Researcher: What chemical problem does this site pose for a binder?

Modeller: The target is a lipoate–protein ligase from the TACK group, possibly a single domain of it. Its surface here mixes greasy and charged features, so a binder must cover the first without stranding the second. The structures are modelled, and each verdict on binding comes from a computed score of the interface, never from a measurement.

Researcher: These are the starting sequences.
Target: MRTEGQHKARKGLIKVSVDEEGGIIQKAVISGDFFLYPEDSLWFLEKELVGMKLIREELLAKVNDFYKEMGIFSPGVTPEDFVEALLKAA
Starting binder, 87 residues: SPEEMAIESFIKTLEMVRELAEEKVGEGESEEYGKLLDKAKELGKKNKEGRQKVMDLMNELMSKDEPTKEDVKNFFKELSDVLEEFQ

Co-folded model of the target and the binder:
Amino acid sequence: MRTEGQHKARKGLIKVSVDEEGGIIQKAVISGDFFLYPEDSLWFLEKELVGMKLIREELLAKVNDFYKEMGIFSPGVTPEDFVEALLKAA
Amino acid sequence: SPEEMAIESFIKTLEMVRELAEEKVGEGESEEYGKLLDKAKELGKKNKEGRQKVMDLMNELMSKDEPTKEDVKNFFKELSDVLEEFQ
């Protein structure tokens, strides 16, 4: 089942398309209008989300790990903002 | 590698903060702050936890729409505290 959601971060808009089945993410596409460096890192997050449950605490742990491992710089946009967009898409 | 990307991103972000500081403060303060940023750079190359704490501070500062001179001064006070923590 494919659904979409949007979340307004302090300095941008996050758009998410989620294809999920039984509460399990099969595919996620993250887009929108926000600053995030390194720019290419978002496709890695999209891949890392596949197979995850749509559960706030688990998603937040994943996005936080992504931030730490990739050294994400995203002024006005937080891991919580991505989690909210994902949950609104569900 | 992810570690190399994280260090590169960290160094790039330090450069952005240095430019902001030079814009907002006088030359004497800018030189002092530059020395703190150099120490933060060395910490971030050696210690992942320290790197992340400094990155969090930089993200917070740069998240402001129009950072003020006082915002920059407060950032460097907090940076100094982190550098002491990881001595």
């Amino acid at each position: 089942m494919r659904t979409e959601g949007q979340h307004k971060a302090r300095k941008g808009l996050i758009k998410v398309s989620v294809d999920e089945e039984g509460g399990i993410i099969q595919k996620a596409v993250i887009s929108g209008d926000f600053f995030l460096y390194p720019e290419d890192s978002l496709w890695f997050l999209e891949k890392e989300l596949v197979g995850m449950k749509l559960i706030r605490e688990e998603l937040l742990a994943k996005v936080n790990d992504f931030y730490k491992e990739m050294g994400i710089f995203s002024p006005g946009v937080t891991p919580e903002d991505f989690v909210e967009a994902l949950l609104k898409a569900a | 590698s992810p570690e190399e990307m994280a260090i590169e991103s960290f160094i790039k972000t330090l450069e952005m903060v240095r430019e902001l500081a030079e814009e907002k403060v006088g030359e004497g303060e800018s030189e002092e702050y530059g020395k703190l940023l150099d120490k933060a750079k060395e910490l971030g190359k050696k210690n992942k936890e320290g790197r992340q704490k400094v990155m969090d501070l930089m993200n917070e500062l740069m998240s402001k729409d129009e950072p003020t001179k006082e915002d920059v001064k407060n950032f460097f006070k907090e940076l100094s505290d982190v550098l002491e923590e990881f001595q």

Modeller: On the target, F35, Y37, P38, F44, F66, M70 and F73 offer greasy surface. K11, E48, K68 and E69 add charge, and the loop from G71 to G76 exposes backbone. The binder answers with helix 1, where M5, S9, K12, T13 and M16 make contact, and helix 3, where Q52, N59, M62 and S63 do. This starting design is the first reference.

Researcher: Start near the binder's N-terminus, on helix 1. What does P2F do?

Modeller: Computed binding stays level, so the reference is unchanged. P2 only grazes the target's E69, while F2 lies against F44 and M70. The new greasy contact suits those neighbours, but the prediction shows no net gain, and the contacts don't say why.

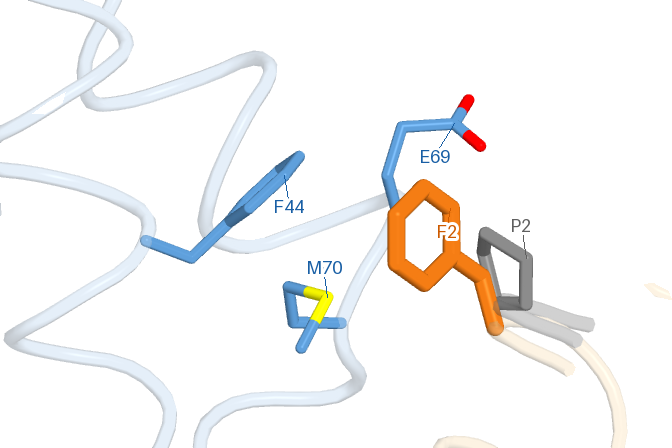
P2F with target residues F44, E69 and M70; the old side chain is gray, the new one orange and the target's residues blue. Each close-up shows one of several predicted models, with close polar atoms joined by dashes; the text goes by what most predictions agree on, which may be fewer bonds.

Researcher: Next, a mutant with four substitutions: S9F + K48W + Q52A + N59I, the first on helix 1 and the rest on helix 3.

Modeller: This one is computed to be unfavorable, and the reference stays. S9 sits against Y37, P38 and G71 and hydrogen-bonds to the backbone of G71. N59 packs against F73 and bonds to the backbone of S74, and Q52 rests on K68. The mutant has no reliable modelled pose, so its new contacts are unknown. F9 and I59 cannot make those side-chain hydrogen bonds, a possible cost, but the four effects can't be separated.

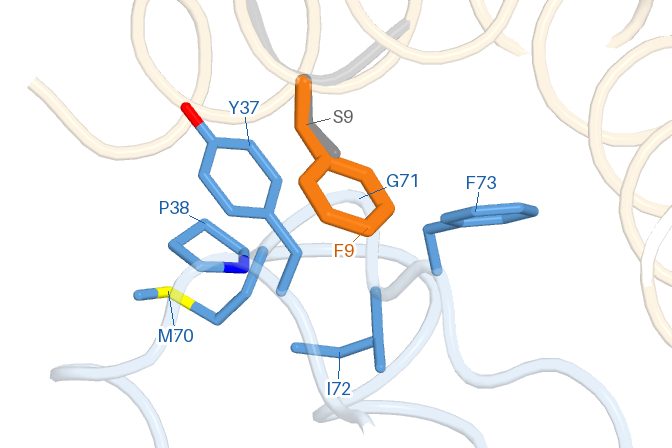
S9F laid onto the earlier design's pose, with target residues Y37, P38, M70, G71, I72 and F73.

Researcher: At the far end of helix 3, how does S63T fare?

Modeller: No real change in computed binding, so S63 remains. Both side chains hydrogen-bond to the backbone of G76. The binder's own backbone at this position switches its hydrogen bond from R10 to K11, and D65 gains a salt bridge with K11. Threonine keeps serine's hydroxyl, which probably explains why so little is lost.

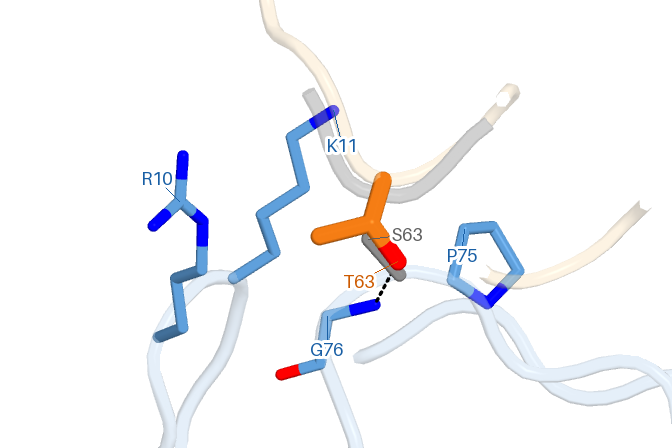
S63T with target residues R10, K11, P75 and G76.

Researcher: Back on helix 1, what about T13A?

Modeller: Computed binding goes up, and T13A is carried into the new reference. Both T13 and A13 pack on F73, while nearby M16 picks up a contact with F35. A likely reason is that alanine puts no polar hydroxyl beside the ring of F73.

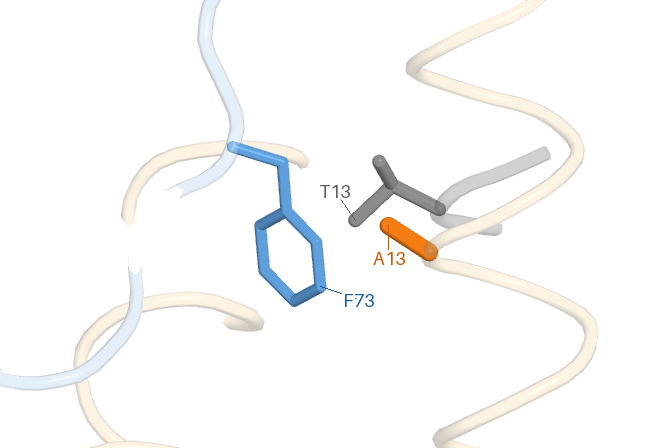
T13A with target residue F73.

Researcher: Now E8D + K12E + A13F + N59D, with three substitutions on helix 1 and one on helix 3.

Modeller: Computed binding goes down sharply; the reference holds. It had K12 on Y37, A13 on F73, and N59 both on F73 and hydrogen-bonded to the backbone of S74, with E8 only brushing Y37. No dependable pose replaces that picture. A13F puts a bulky ring where a small side chain sat, which may crowd F73, but nothing here isolates it from the other three.

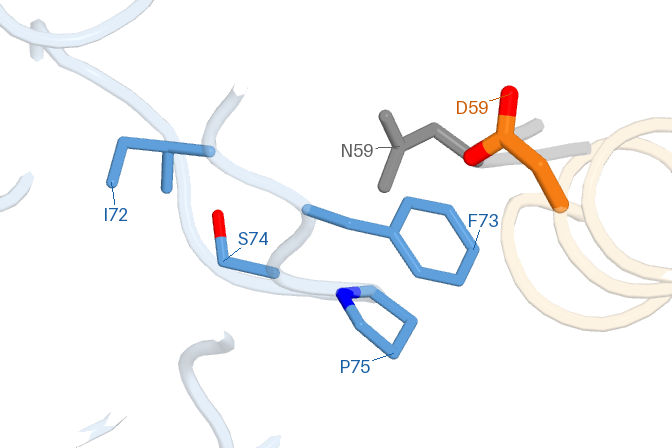
N59D with target residues I72, F73, S74 and P75.

Researcher: And P2N + M62L + S63I, which touches both ends of the interface?

Modeller: It is computed to be strongly unfavorable, so none of the three is kept. In the reference, M62 packs on F73 and P75 while its backbone bonds to K11, and the S63 side chain bonds to the backbone of G76. The mutant's pose is too uncertain to read. Isoleucine can't supply that side-chain hydrogen bond, a plausible part of the loss, though the blame can't be divided.

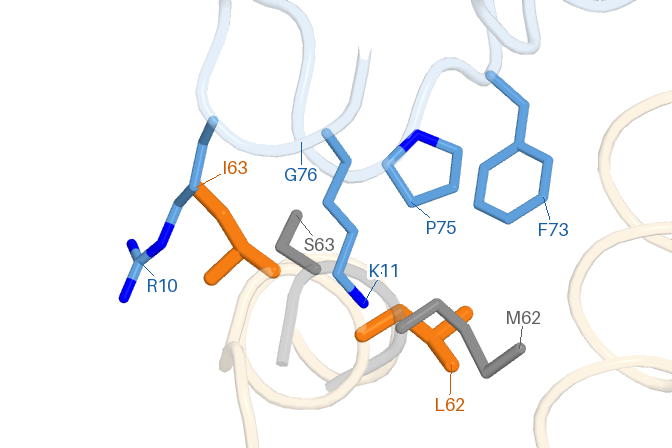
S63I and M62L with target residues R10, K11, F73, P75 and G76.

Researcher: Position 2 again, this time P2Y alone.

Modeller: Computed binding is about even, and P2 stays in the reference. Y2 reaches F44, E69 and M70, where P2 merely skims E69. As with P2F, an aromatic ring finds greasy neighbours, yet the added contact doesn't register as a gain.

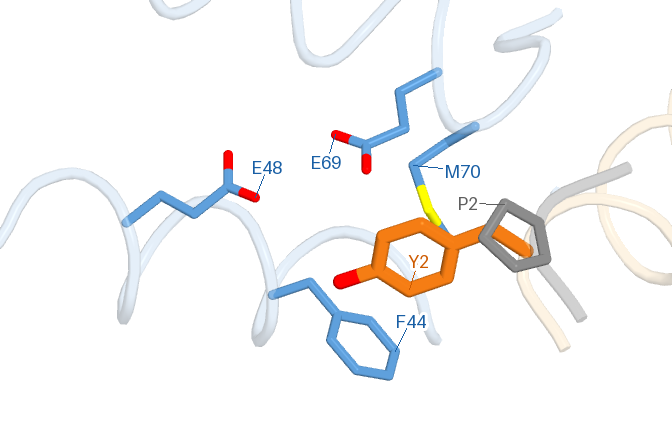
P2Y with target residues F44, E48, E69 and M70.

Researcher: What of A6L + A13V + M16F + M62D, three on helix 1 and one on helix 3?

Modeller: This mutant is expected to hurt binding badly, and the reference stands. Before the change, M16 packs on F35 and F73, A13 on F73, and M62 on F73 and P75; A6 is at the edge of E69, M70 and G71. Afterwards there is no trustworthy pose. M62D swaps a greasy side chain for a charged one beside F73 and P75, a likely penalty, but it comes with three other substitutions.

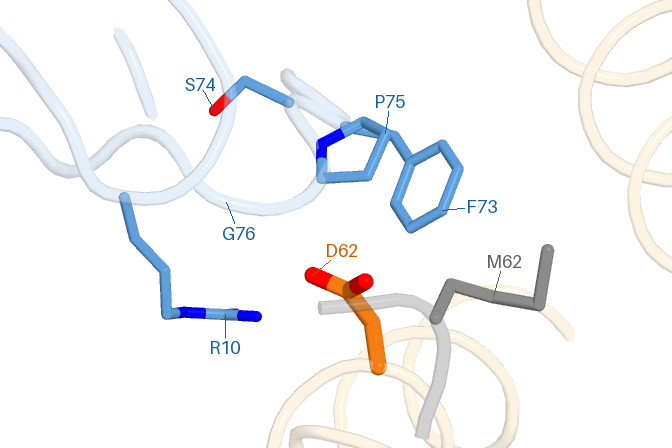
M62D with target residues R10, F73, S74, P75 and G76.

Researcher: Then P2R + S9A + K12F + M58R?

Modeller: Again a steep drop in computed binding, with nothing carried forward. S9 had its hydrogen bond to the backbone of G71, K12 lay on Y37, and M58 came just within reach of F73. The mutant's contacts can't be modelled with confidence. S9A removes the hydroxyl that made the bond, which may contribute; K12F can't be judged in this company.

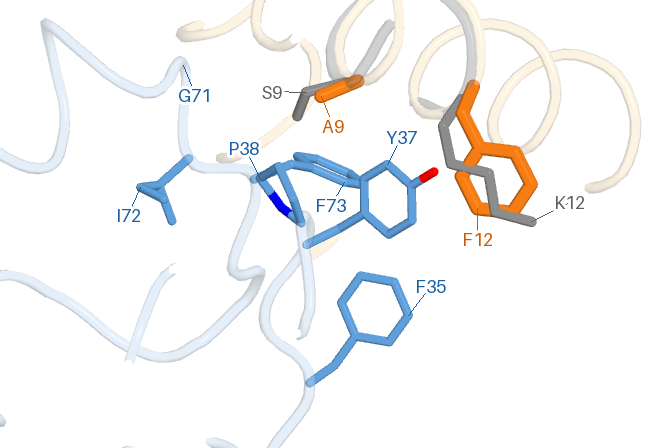
S9A and K12F laid onto the earlier design's pose, with target residues F35, Y37, P38, G71, I72 and F73.

Researcher: On helix 3, does Q52H change anything?

Modeller: Computed binding barely moves, so Q52 stays. In the current reference Q52 has no steady contact, whereas H52 packs on K68. N59 also gains a hydrogen bond to the backbone of I72, but M16 loses F35. Those gains and losses may roughly cancel.

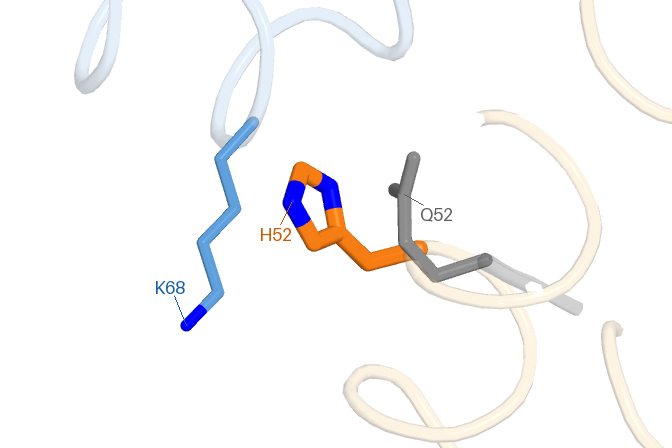
Q52H with target residue K68.

Researcher: Next, M5I + K12R + M58R + N59L, split evenly between helices 1 and 3.

Modeller: Computed binding falls a long way, and the reference is untouched. M5 packs on P38 and M70, K12 on Y37, and N59 holds F73 and the backbone of S74. No clear pose emerges for the mutant. N59L gives up a side chain able to hydrogen-bond to S74, one possible cause among four substitutions.

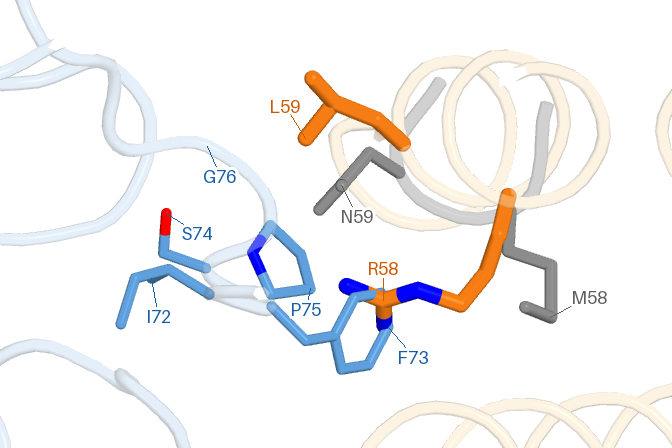
N59L and M58R laid onto the earlier design's pose, with target residues I72, F73, S74, P75 and G76.

Researcher: Position 13 once more: A13S by itself.

Modeller: Computed binding goes down, so A13 is retained. S13 still packs on F73, and no other contact shifts. Because this substitution stands alone, the loss belongs to it. Serine is nearly as small as alanine, so the hydroxyl's polarity beside F73 is the likelier problem, in line with T13A.

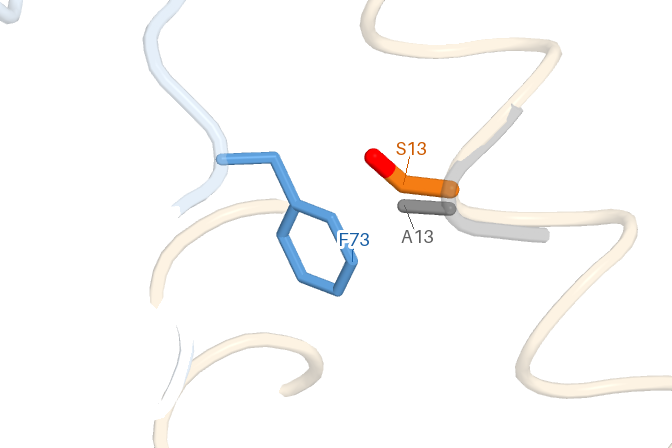
A13S with target residue F73.

Researcher: How about P2Y + M5Y on helix 1, together with S30A on helix 2?

Modeller: This is computed to be favorable, and all three substitutions enter the reference. Y2 now hydrogen-bonds to E48 and packs on F66, E69 and M70. Y5 keeps M5's contacts with P38 and M70 and adds F44. Residue 30 has no steady target contact either way, and N59 loses its bond to S74. Two tyrosines probably suit this mix of greasy and acidic residues; P2Y alone was neutral, but M5Y and S30A were never tested singly.

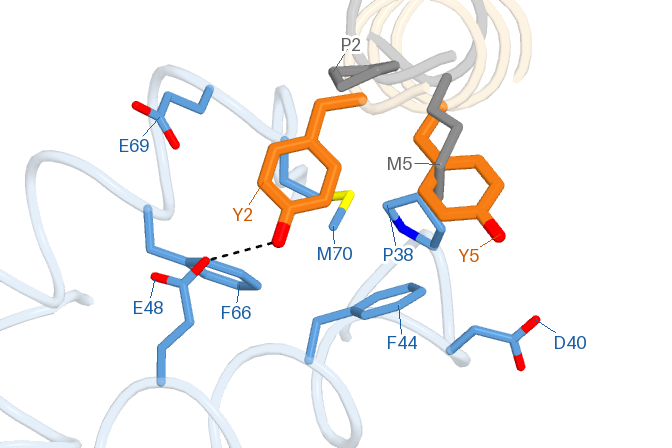
M5Y and P2Y with target residues P38, D40, F44, E48, F66, E69 and M70.

Researcher: And F10L + K12F + Q52H + K73R, spread over helices 1, 3 and 4?

Modeller: Computed binding goes up by a large margin, and all four join the reference. K12 touched only Y37, while F12 packs on F35, Y37 and F73. H52 rests on K68, and K48 forms a salt bridge with E69. On the other side of the ledger, M16 loses F35 and S63 loses its bond to G76. Residues 10 and 73 have no steady target contact before or after. An aromatic ring among three others is a reasonable explanation, though K12F isn't isolated.

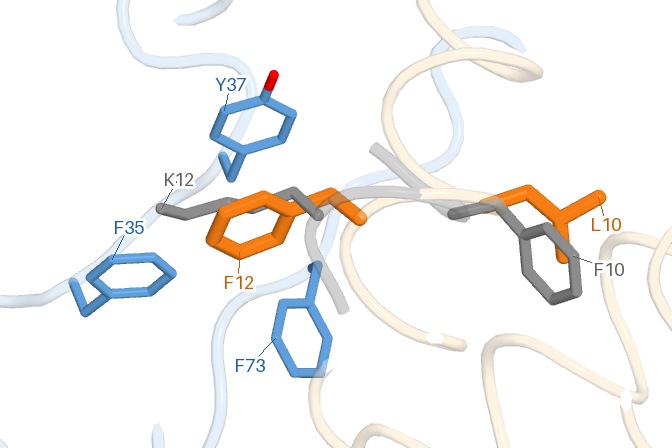
K12F and F10L with target residues F35, Y37 and F73.

Researcher: What follows from R18K + H52Q + N59Q?

Modeller: Computed binding declines, and the reference is kept. Q52 still packs on K68, but Q59 bonds only to the backbone of S74, where N59 reached both I72 and S74 and also packed on F73. K48 no longer packs on E69, and the salt bridge between E49 and K68 disappears. The longer glutamine may fit this spot less well, but the three substitutions can't be untangled.

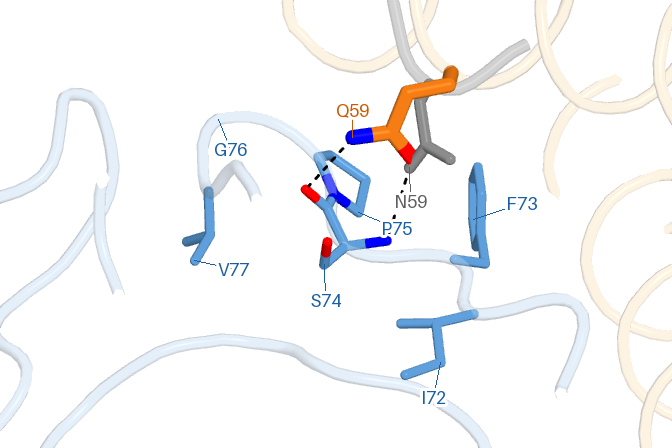
N59Q with target residues I72, F73, S74, P75, G76 and V77.

Researcher: Does K41A, on helix 2, matter?

Modeller: Computed binding is essentially flat, so K41 stays. Neither side chain has a steady contact with the target, which fits the lack of effect.

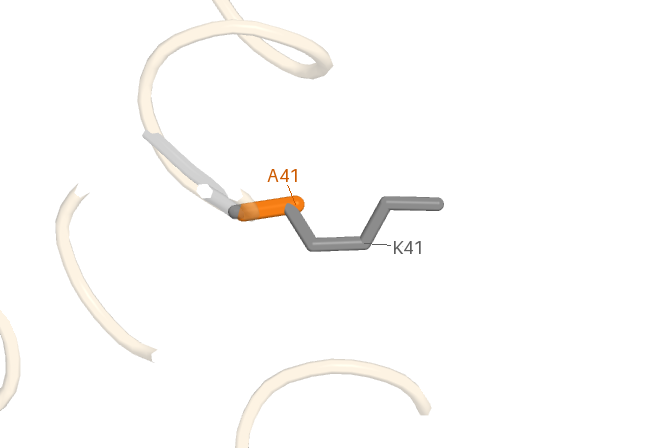
K41A, with no target residue close enough to be drawn.

Researcher: Now S9Y + F12N + M62E + D65E, the last in the loop after helix 3.

Modeller: It is computed to be severely unfavorable, and the reference remains. That reference has F12 among F35, Y37 and F73, S9 bonded to the backbone of G71, and M62 on F73 and P75; D65 only nears K11. The mutant yields no firm pose. F12N replaces an aromatic ring with a small polar group in aromatic surroundings, a probable cost, but one of four changes.

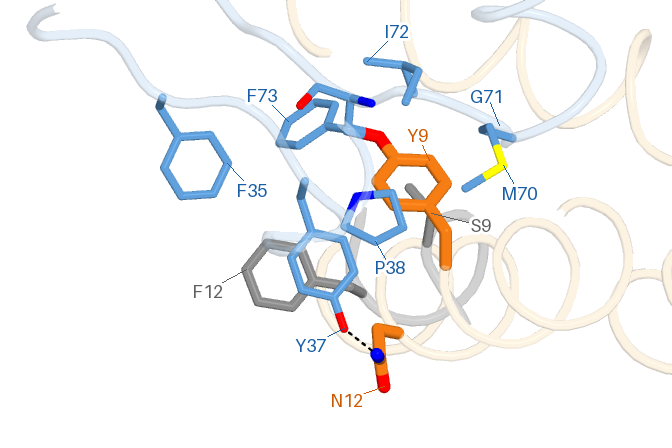
S9Y and F12N with target residues F35, Y37, P38, M70, G71, I72 and F73.

Researcher: On helix 4, what does S80A do?

Modeller: Computed binding is unchanged for practical purposes, and S80 is kept. Serine and alanine alike lack steady target contact here, so a muted response is unsurprising.

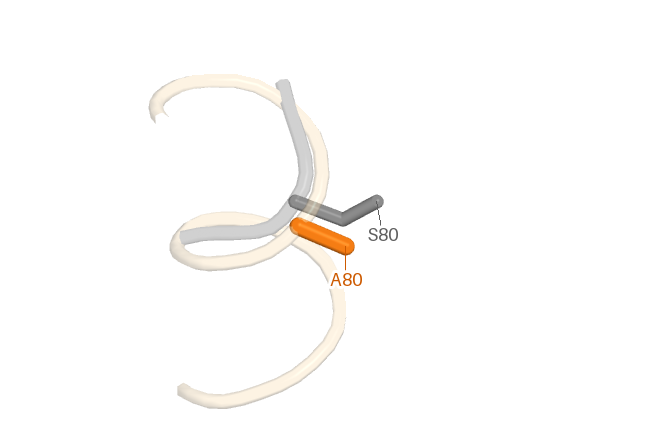
S80A, with no target residue close enough to be drawn.

Researcher: And Y5R + A6M + S9K + S63K?

Modeller: Computed binding plunges, and the reference survives. The binder also settles in a different pose. Y5 leaves P38, F44 and M70; R5 instead forms a salt bridge with E46 and bonds to the backbone of I30. K9 bonds to the backbone of G32, M6 packs on E39, and K63 on F73. Three added positive charges may disfavor the original greasy site, but no single substitution can be blamed.

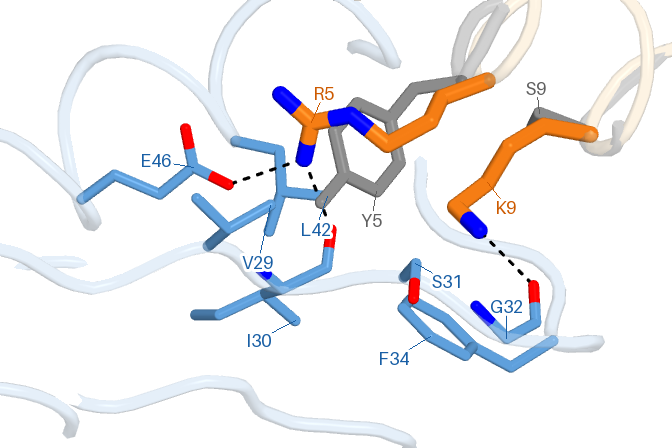
Y5R and S9K, with the old binder laid onto the new pose and target residues V29, I30, S31, G32, F34, L42 and E46.

Researcher: Which design ends up best overall, and what does it contain?

Modeller: The best is the mutant that brought in F10L + K12F + Q52H + K73R, on top of T13A and P2Y + M5Y + S30A. Its computed binding is far above the starting design's, and its modelled interface is confident.
Final binder: SYEEYAIESLIFALEMVRELAEEKVGEGEAEEYGKLLDKAKELGKKNKEGRHKVMDLMNELMSKDEPTKEDVRNFFKELSDVLEEFQ

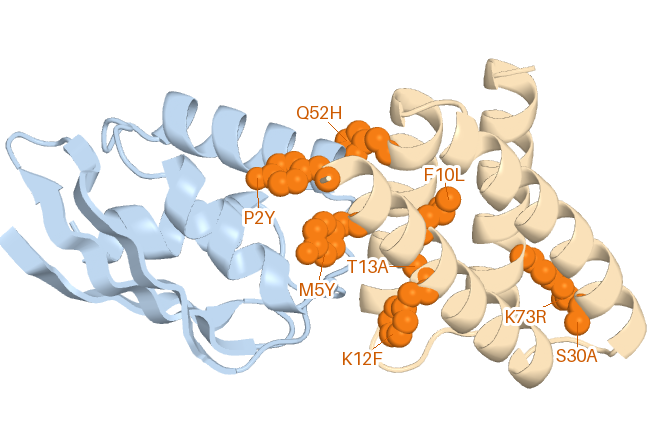
The whole final complex, target pale blue and binder pale orange, with the side chains that differ from the start as orange spheres.

Researcher: So what does this target want from a binder?

Modeller: The predictions favor a greasy, partly aromatic helix 1. Tyrosines at 2 and 5 cover F44 and M70, with Y2 also reaching E48, and F12 sits among F35, Y37 and F73. Their support comes from combined mutants, and K12F also appears in a failed one. Position 13 has the clearest lesson: small and nonpolar, since alanine beats both threonine and serine in single swaps.

Some positions seem to need polar side chains. S9 bonds to the backbone of G71 and N59 to that of I72 and S74; every mutant that replaces either is expected to hurt, though always alongside other substitutions. S63 tolerates threonine, while isoleucine and lysine appear only in losing combinations. M62 is best left greasy beside F73 and P75, with the same caution. On helix 3, K48 and E49 pair with E69 and K68, and H52 is acceptable against K68.

The predictions advise against polar groups at 13 and give reason for caution about charge at 5, 9, 59 and 62. Substitutions away from the interface, such as K41A and S80A, offer little.